The target was the DUF6985 domain-containing protein from Enterocloster clostridioformis.

Target sequence: MNSNEIEDMSITIKMFGRQYTISLIFRLRENAGSACITPEMVAAAKKFSENINVKIAEATTAIRHFYETEVKDRAEDGFCEYSKLCTSADLCKVVKPSRIYIDDVNDGNTSEVFLGFIFECSWNKDGFAIRYDSDGNIVGVGTAAIME

Starting binder: SYDGYEVYAPVFPLKHDGETYLEYDFVIVDEDGEAYTFFVVVAPDYAIIYDPDNEEYYYLSNDDGSFSLDSDDIDEDIEKLIDIIIDYLESNQ

In silico complex, binder last:
């Protein structure tokens, strides 16, 4: 009963020129975060959701940059081979949005709320994540471990 | 913003055949909150707009940062969005 209680909501987003229905989930952590949904978590979720189209554009760019810098040389083949110019729309071939977490770290007196946009991807079975602070600024890009 | 639309266009460098291009990932939001997505690649003397919703490409000439639409037979509603893209590109170089 210590962690990972999740309140599910579905949202529909447009990313890579495609529609996805994904879950927006409050992640509860009895010992390292909050044991219940806090007003700060709700406010961060609301702010993120109200700006979702901007956050999607920023996420798309962050994924493209990460792929070009960290993945491309190790991958068998990319999402865009031999076409003249490809765009980030082609990322749909190797990346799929999965869910958004609203999460925190809480020491009993203070709380640090953050968000994670989680993706399935072709280069890592554990997926890919973008971490945001409570204001919606990207503060990390990588695997799901950045959500710890 | 442009003519009541909000425009968001993060940009990053794209490399292709040893050349560096700029990609703008446009999201244009109208007064009703409807979002339109375009992927725009800007080269020194042309630009290409990909419209994923219609699976269409639109071509622009680029004369030192002055863009004009080269493509024909474009739906009036799409052409308005392309004009917004052009205004954005010319204002943010």
């Amino acid at each position: 009963m210590n962690s990972n209680e999740i309140e599910d909501m579905s949202i529909t987003i447009k990313m890579f020129g495609r529609q996805y229905t994904i879950s927006l989930i409050f992640r509860l952590r009895e010992n390292a975060g909050s044991a219940c949904i806090t007003p700060e978590m709700v406010a961060a979720a609301k702010k993120f959701s109200e700006n979702i189209n901007v956050k999607i554009a920023e996420a798309t760019t962050a994924i493209r940059h990460f792929y070009e810098t960290e993945v491309k040389d190790r991958a068998e083949d990319g999402f865009c081979e031999y076409s003249k110019l490809c765009t980030s729309a082609d990322l749909c071939k190797v990346v799929k949005p999965s869910r958004i977490y609203i999460d925190d770290v809480n020491d009993g007196n203070t709380s640090e709320v953050f968000l994670g946009f989680i993706f399935e991807c072709s280069w890592n079975k554990d997926g890919f994540a973008i971490r945001y602070d409570s204001d919606g600024n990207i503060v990390g890009v990588g695997t799901a471990a950045i959500m710890e | 913003s442009y003519d009541g639309y909000e425009v968001y266009a993060p940009v990053f460098p794209l490399k292709h055949d040893g050349e560096t291009y700029l990609e703008y990932d446009f999201v244009i939001v109208d007064e009703d909150g409807e979002a339109y997505t375009f992927f725009v690649v800007v080269a020194p003397d042309y630009a290409i707009i990909y419209d994923p919703d219609n699976e269409e490409y639109y071509y622009l000439s680029n004369d030192d940062g002055s863009f004009s639409l080269d493509s024909d037979d474009i739906d009036e509603d799409i052409e308005k969005l392309i004009d917004i893209i052009i205004d954005y590109l010319e204002s943010n170089q």

Nothing here was measured: the structures and the verdicts on binding are all computed predictions.

Following the changes Val11 to Asn and Tyr50 to His, the target was predicted to be bound better than by the starting design, which had no reliable pose. His50, on the binder's fifth strand, packed against the target's loop residue Thr87 and hydrogen bonded to it, while Asn11, on the second strand, only grazed target Thr61. That made His50 the likelier contributor, though neither change was tested alone. This variant became the incumbent, the best design so far.

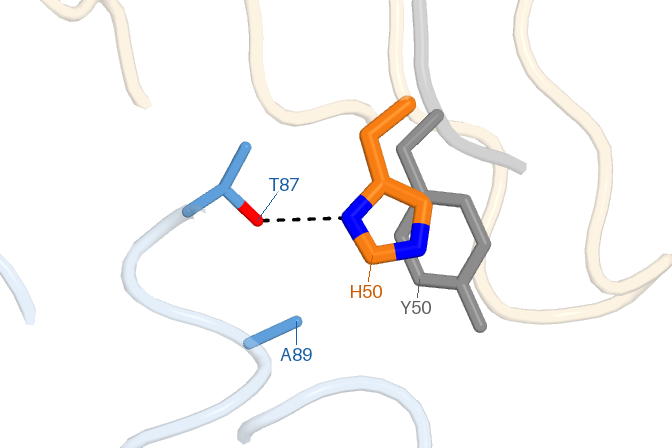
Tyr50 to His near target Thr87 and Ala89, with the old side chain gray, the new one orange and target residues blue. Dashes in these pictures mark polar contacts in a single prediction; the text counts only contacts that most of the models share.

Modeled next were Lys15 to His and Tyr57 to Asp, which appeared to leave binding about the same. Lys15 had brushed target Lys72, and Tyr57, on the sixth strand, had rested on target Leu85. Neither replacement kept a steady contact. The binder also lost its His50 hydrogen bond, while its Val29 gained packing on target Asn53. The lost contacts seemed dispensable or compensated, and the incumbent stayed.

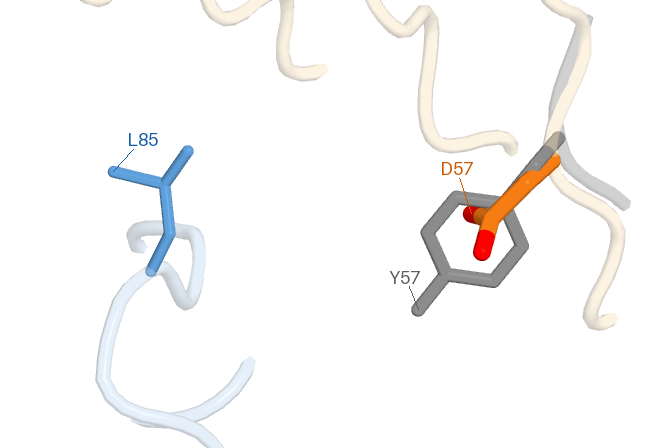
Tyr57 to Asp, shown with target Leu85.

A quick pass on Glu23 to Lys with Asp25 to Gly suggested a severe loss of binding. On the third strand, Glu23 had formed a salt bridge with target Arg64, packed on Thr87 and Ser88, and hydrogen bonded to Ser88, including its backbone. Asp25 had hydrogen bonded to target Thr61. No trustworthy pose remained. Lysine would put a positive charge beside the arginine and glycine tends to destabilize strands, so either could have been responsible.

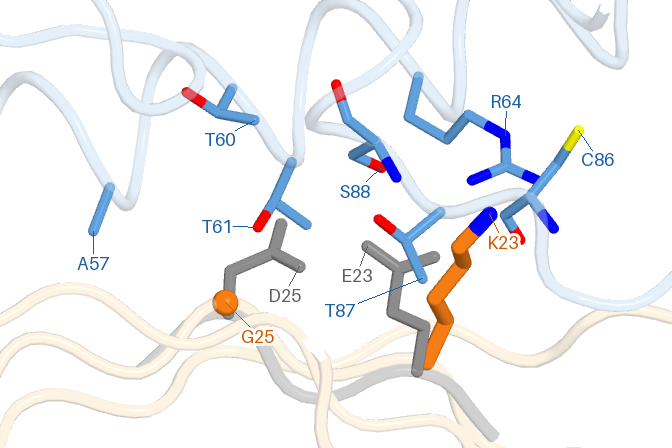
Glu23 to Lys and Asp25 to Gly laid onto the earlier pose, with target Thr61, Arg64, Thr87 and Ser88.

The predicted effect of Ala35 to Gln plus Tyr57 to Phe, judged against the incumbent, was a large reduction in binding. Ala35, on the fourth strand, had sat against target Asn53, and Tyr57 against target Leu85. The variant could not be placed with confidence. Phenylalanine keeps the aromatic ring, so the growth at position 35 was the more obvious suspect.

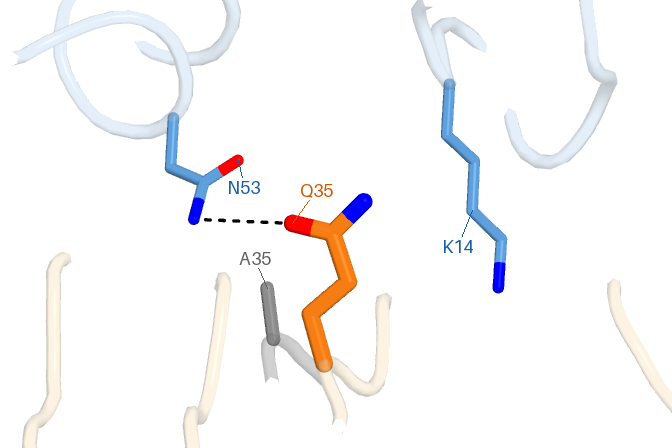
Ala35 to Gln, shown with target Lys14 and Asn53.

Once Ala35 to Gln was made alone, the binder was expected to grip more loosely than the incumbent. Glutamine gained a hydrogen bond to target Asn53, but the close fit of alanine's methyl group was apparently worth more. The loss was milder than with the pair, hinting that Phe57 had added a cost, for reasons the contacts did not reveal.

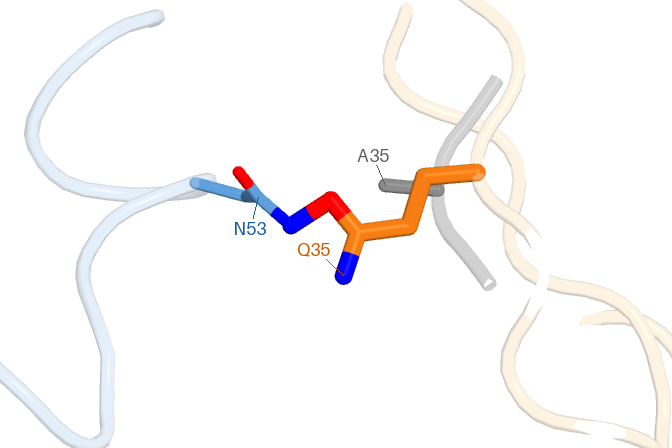
Ala35 to Gln, shown with target Asn53.

With Phe39 to Ser and Tyr57 to Val, the modeled association deteriorated sharply. Phe39, on the fourth strand, had covered target Thr87, Ser88 and Ala89, where a loop runs into a helix. The variant had no dependable pose. Since Tyr57 had been given up before without a net loss, removing the Phe39 ring was the more plausible cause, though valine could have contributed.

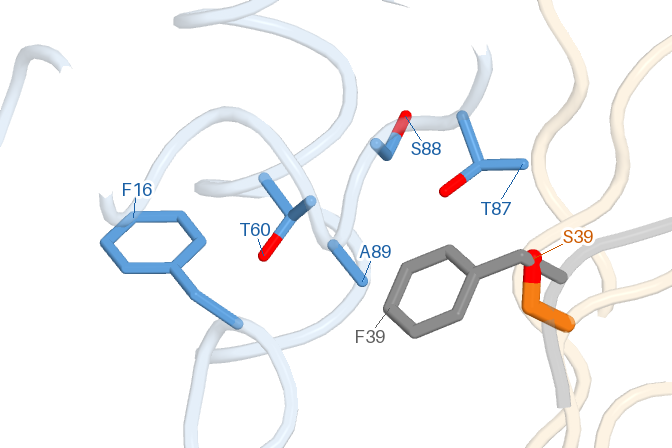
Phe39 to Ser, shown with target Thr87, Ser88 and Ala89.

Following Lys15 to Leu and Ile48 to Glu, the target was predicted to be bound worse than by the incumbent. Lys15 had scarcely reached the target, whereas Ile48, on the fifth strand, had packed on target Leu85. A carboxylate is a poor partner for leucine, which may explain why no clear pose emerged, but the two changes were not separated.

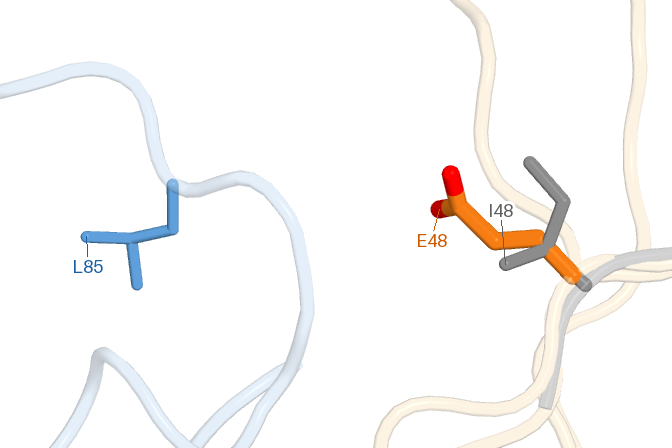
Ile48 to Glu, shown with target Leu85.

Ala35 to Glu and Tyr59 to Phe were modeled together and appeared to impair binding. Tyr59, on the sixth strand, had only skimmed target Leu85, while Ala35 had packed on target Asn53. The pose became uncertain. As with glutamine, a longer polar side chain at position 35 may have fitted poorly.

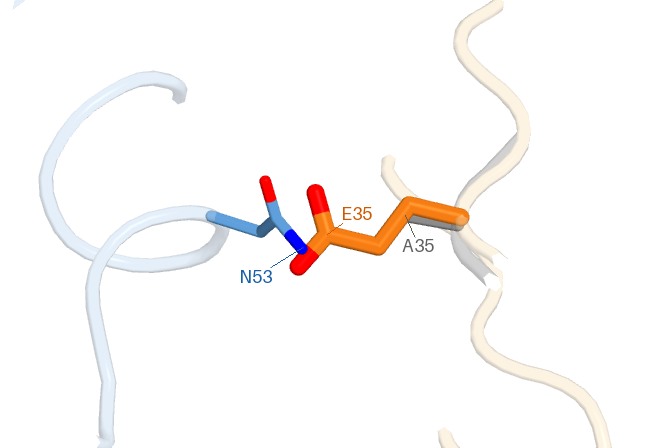
Ala35 to Glu laid onto the earlier pose, with target Asn53.

A quick pass on Phe39 to Leu suggested that it hurt binding. The ring's packing on target Thr87, Ser88 and Ala89 gave way to an unresolved pose. As a lone change, this was informative: hydrophobicity was not enough, and the patch probably needed phenylalanine's broad, flat surface.

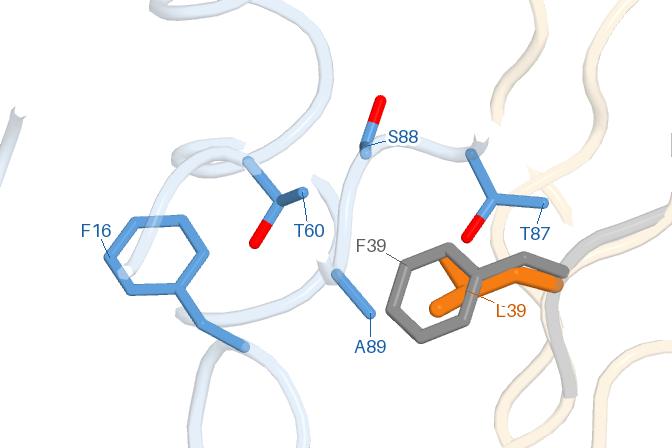
Phe39 to Leu, shown with target Thr87, Ser88 and Ala89.

The computed effect of Phe12 to Val on binding, judged against the incumbent, was a large improvement. On the second strand, Phe12 had packed on the target's helical Thr61 and Arg64, whereas valine packed on Arg64 and His65. A compact, strand-favoring side chain may have let the sheet settle more comfortably against the helix. The gain came even though binder Asp25 lost its hydrogen bond to Thr61, and this variant became the incumbent.

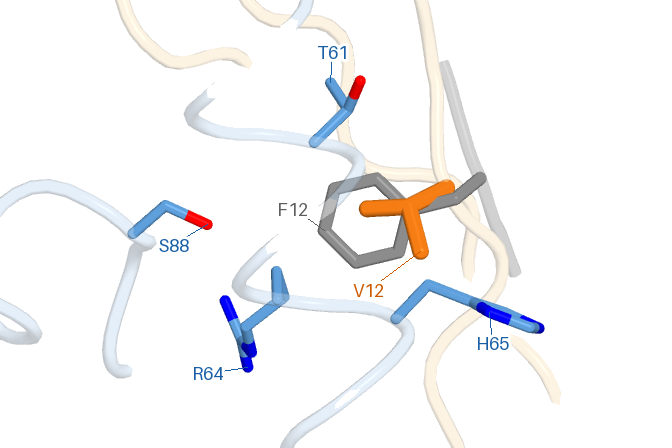
Phe12 to Val, shown with target Thr61, Arg64 and His65.

Once Leu14 to Lys and Glu23 to Arg were made, the predicted grip was far looser than the incumbent's. Binder Leu14, on the second strand, had packed on target Arg64 and Glu68, and Glu23 had paired with that same arginine. No convincing pose survived. Both changes brought positive charge toward Arg64, so repulsion and the lost salt bridge were reasonable explanations.

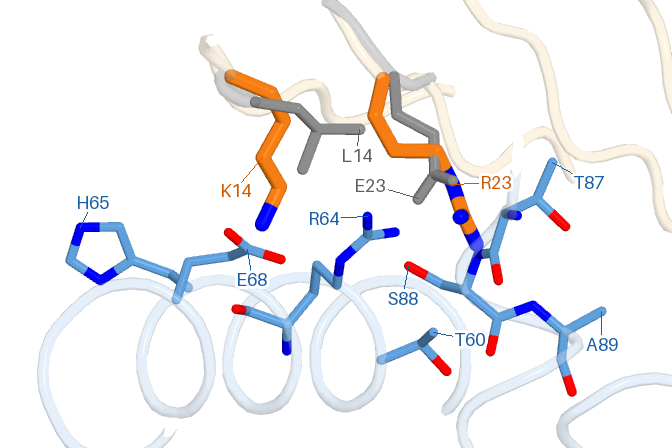
Glu23 to Arg and Leu14 to Lys laid onto the earlier pose, with target Arg64, Glu68 and Ser88.

With Lys15 to Arg and Val27 to Leu, the modeled association deteriorated greatly. Arg15 brushed target Lys72 as lysine had, and Leu27, on the third strand, packed on target Asn53 as valine had. Binder Pro10 lost its packing on target Glu58. The larger leucine may have nudged the sheet, but these small differences did not account for so large a drop.

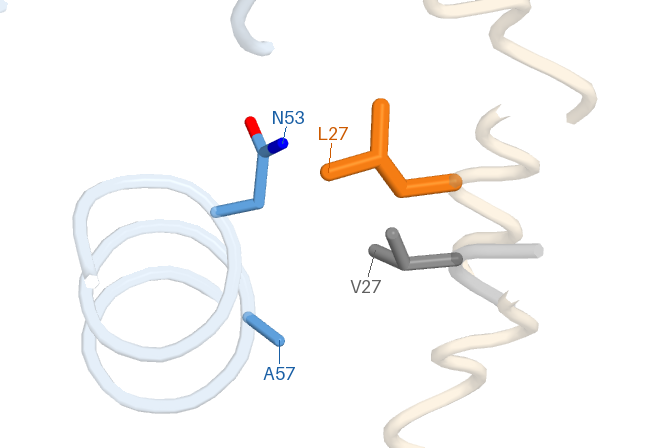
Val27 to Leu, shown with target Asn53 and Ala57.

Following Glu23 to Asn and Phe39 to Gln, the target was expected to be bound much worse than by the incumbent. The shorter, neutral Asn23 barely reached target Arg64 and lost the Thr87 and Ser88 contacts. Gln39 packed on target Arg64 and Thr87 and hydrogen bonded to the Cys86 backbone. The pose shifted, bringing binder Val12 and Asp25 to new contacts with target Thr61 but taking Val12 and Leu14 off Arg64. The new contacts apparently could not replace the acid and the ring.

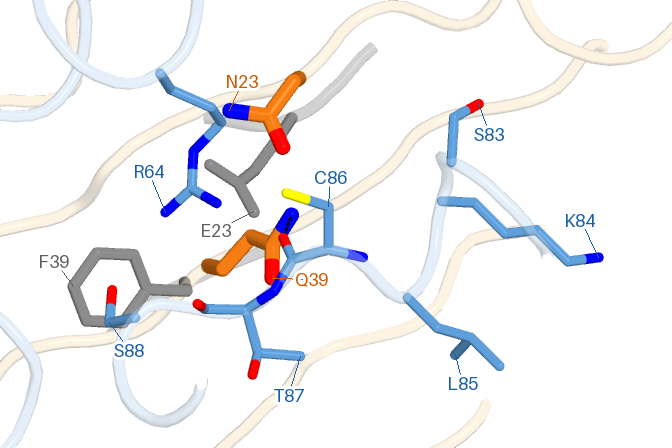
Phe39 to Gln and Glu23 to Asn, shown with target Arg64, Cys86, Thr87 and Ser88.

What was modeled next was His16 to Tyr with Asp25 to Ser, and it appeared to enhance binding. His16, on the second strand, had made no steady contact, but tyrosine reached target Leu85. Asp25 had rested on target Thr61, and the smaller serine packed on target Ala57 instead. Binder Val12 picked up target Thr61 as Pro10 left it, and Phe39 gained target Thr60. Either better cover for the leucine or a closer fit to the helix could have helped. Both changes went into the new incumbent.

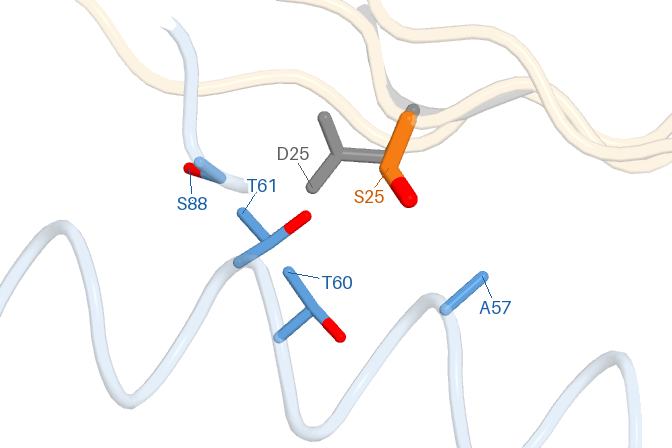
Asp25 to Ser, shown with target Ala57, Thr60 and Thr61.

A quick pass on Val41 to Ile with Asn62 to Tyr came out about neutral for predicted binding. On the fourth strand, Val41 had packed on target Leu85, and isoleucine packed on Thr87 instead. Binder position 62 made no steady contact either way. Pro10 regained target Thr61 while Phe39 lost Thr60. This looked like an even trade, and the incumbent stayed.

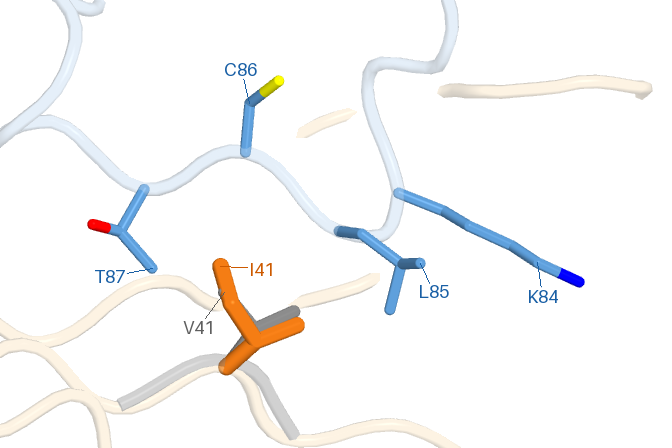
Val41 to Ile, shown with target Leu85 and Thr87.

The predicted effect of Val27 to Thr and Thr37 to Glu, judged against the incumbent, was a reduction in binding. Thr27 still packed on target Asn53. On the fourth strand, Thr37 had grazed target Lys14, whereas glutamate packed on it and hydrogen bonded to the Gly17 backbone. The binder gained other contacts with target Thr61, Leu85 and Ala89, but lost those of Pro10 with Glu58, Ser25 with Ala57 and Phe39 with Thr60. The fit along the helix may have mattered more than the additions.

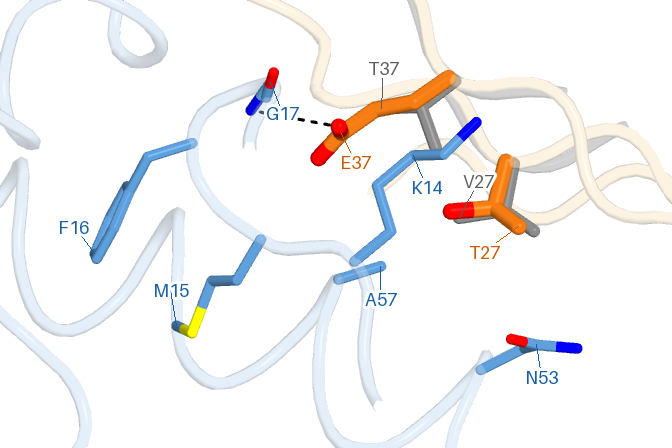
Thr37 to Glu and Val27 to Thr, shown with target Lys14, Gly17 and Asn53.

Once Pro10 to Tyr and Thr37 to Asp were made, the binder was expected to grip far more loosely than the incumbent. Pro10, in a loop, had packed on target Ala57 and Glu58. Tyrosine kept both, added Thr61 and hydrogen bonded to Glu58, while Asp37 still only grazed target Lys14. Binder Ser25 lost contact with Ala57. The contacts explained little, though losing proline's rigidity or putting aspartate in a strand could have been costly.

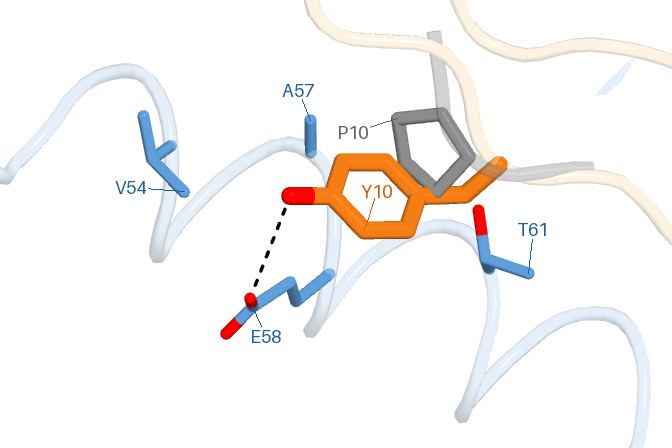
Pro10 to Tyr, shown with target Ala57, Glu58 and Thr61.

The best design overall carried Val11 to Asn, Phe12 to Val, His16 to Tyr, Asp25 to Ser and Tyr50 to His. It had a confidently modeled interface and was predicted to bind far better than the start.

Final binder: SYDGYEVYAPNVPLKYDGETYLEYSFVIVDEDGEAYTFFVVVAPDYAIIHDPDNEEYYYLSNDDGSFSLDSDDIDEDIEKLIDIIIDYLESNQ

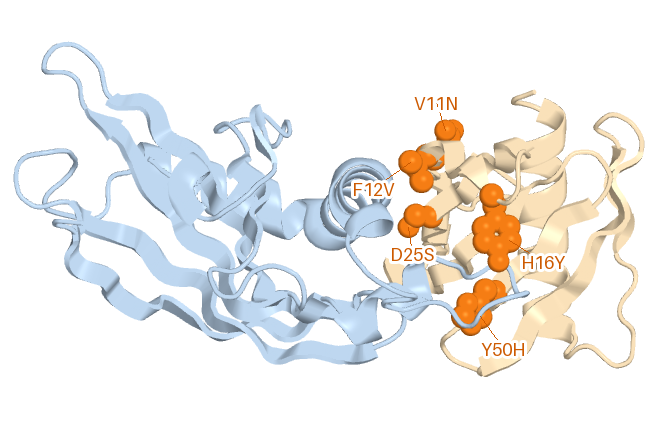
The final complex, with the target pale blue, the binder pale orange and side chains that differ from the start as orange spheres.

For this target, the predictions favored a sheet lying against the helix from Asn53 to Glu68 and the stretch from Leu85 to Ala89. At its center were an acid at binder position 23, pairing with target Arg64 and hydrogen bonding to Ser88, and phenylalanine at 39, covering target Thr60 and Thr87 to Ala89. Every variant that altered either did worse, although only position 39 was tested alone.

Along the helix, compact binder side chains were preferred: Val12 and Ala35 on direct evidence, and Pro10, Ser25 and Val27 more tentatively, with Leu14 packing on target Arg64 and Glu68. Binder Tyr16 and Val41 gave target Leu85 nonpolar partners, and His50 hydrogen bonded to Thr87. At the edges, binder Tyr8 met target Val54, Pro52 met Gly17, and Asp53 formed a salt bridge with Lys14, though those three positions were never varied.

The predictions argued against positive charge near target Arg64, shrinking the ring at binder position 39, and extra bulk facing the helix. New hydrogen bonds did not reliably repay the loss of a close fit.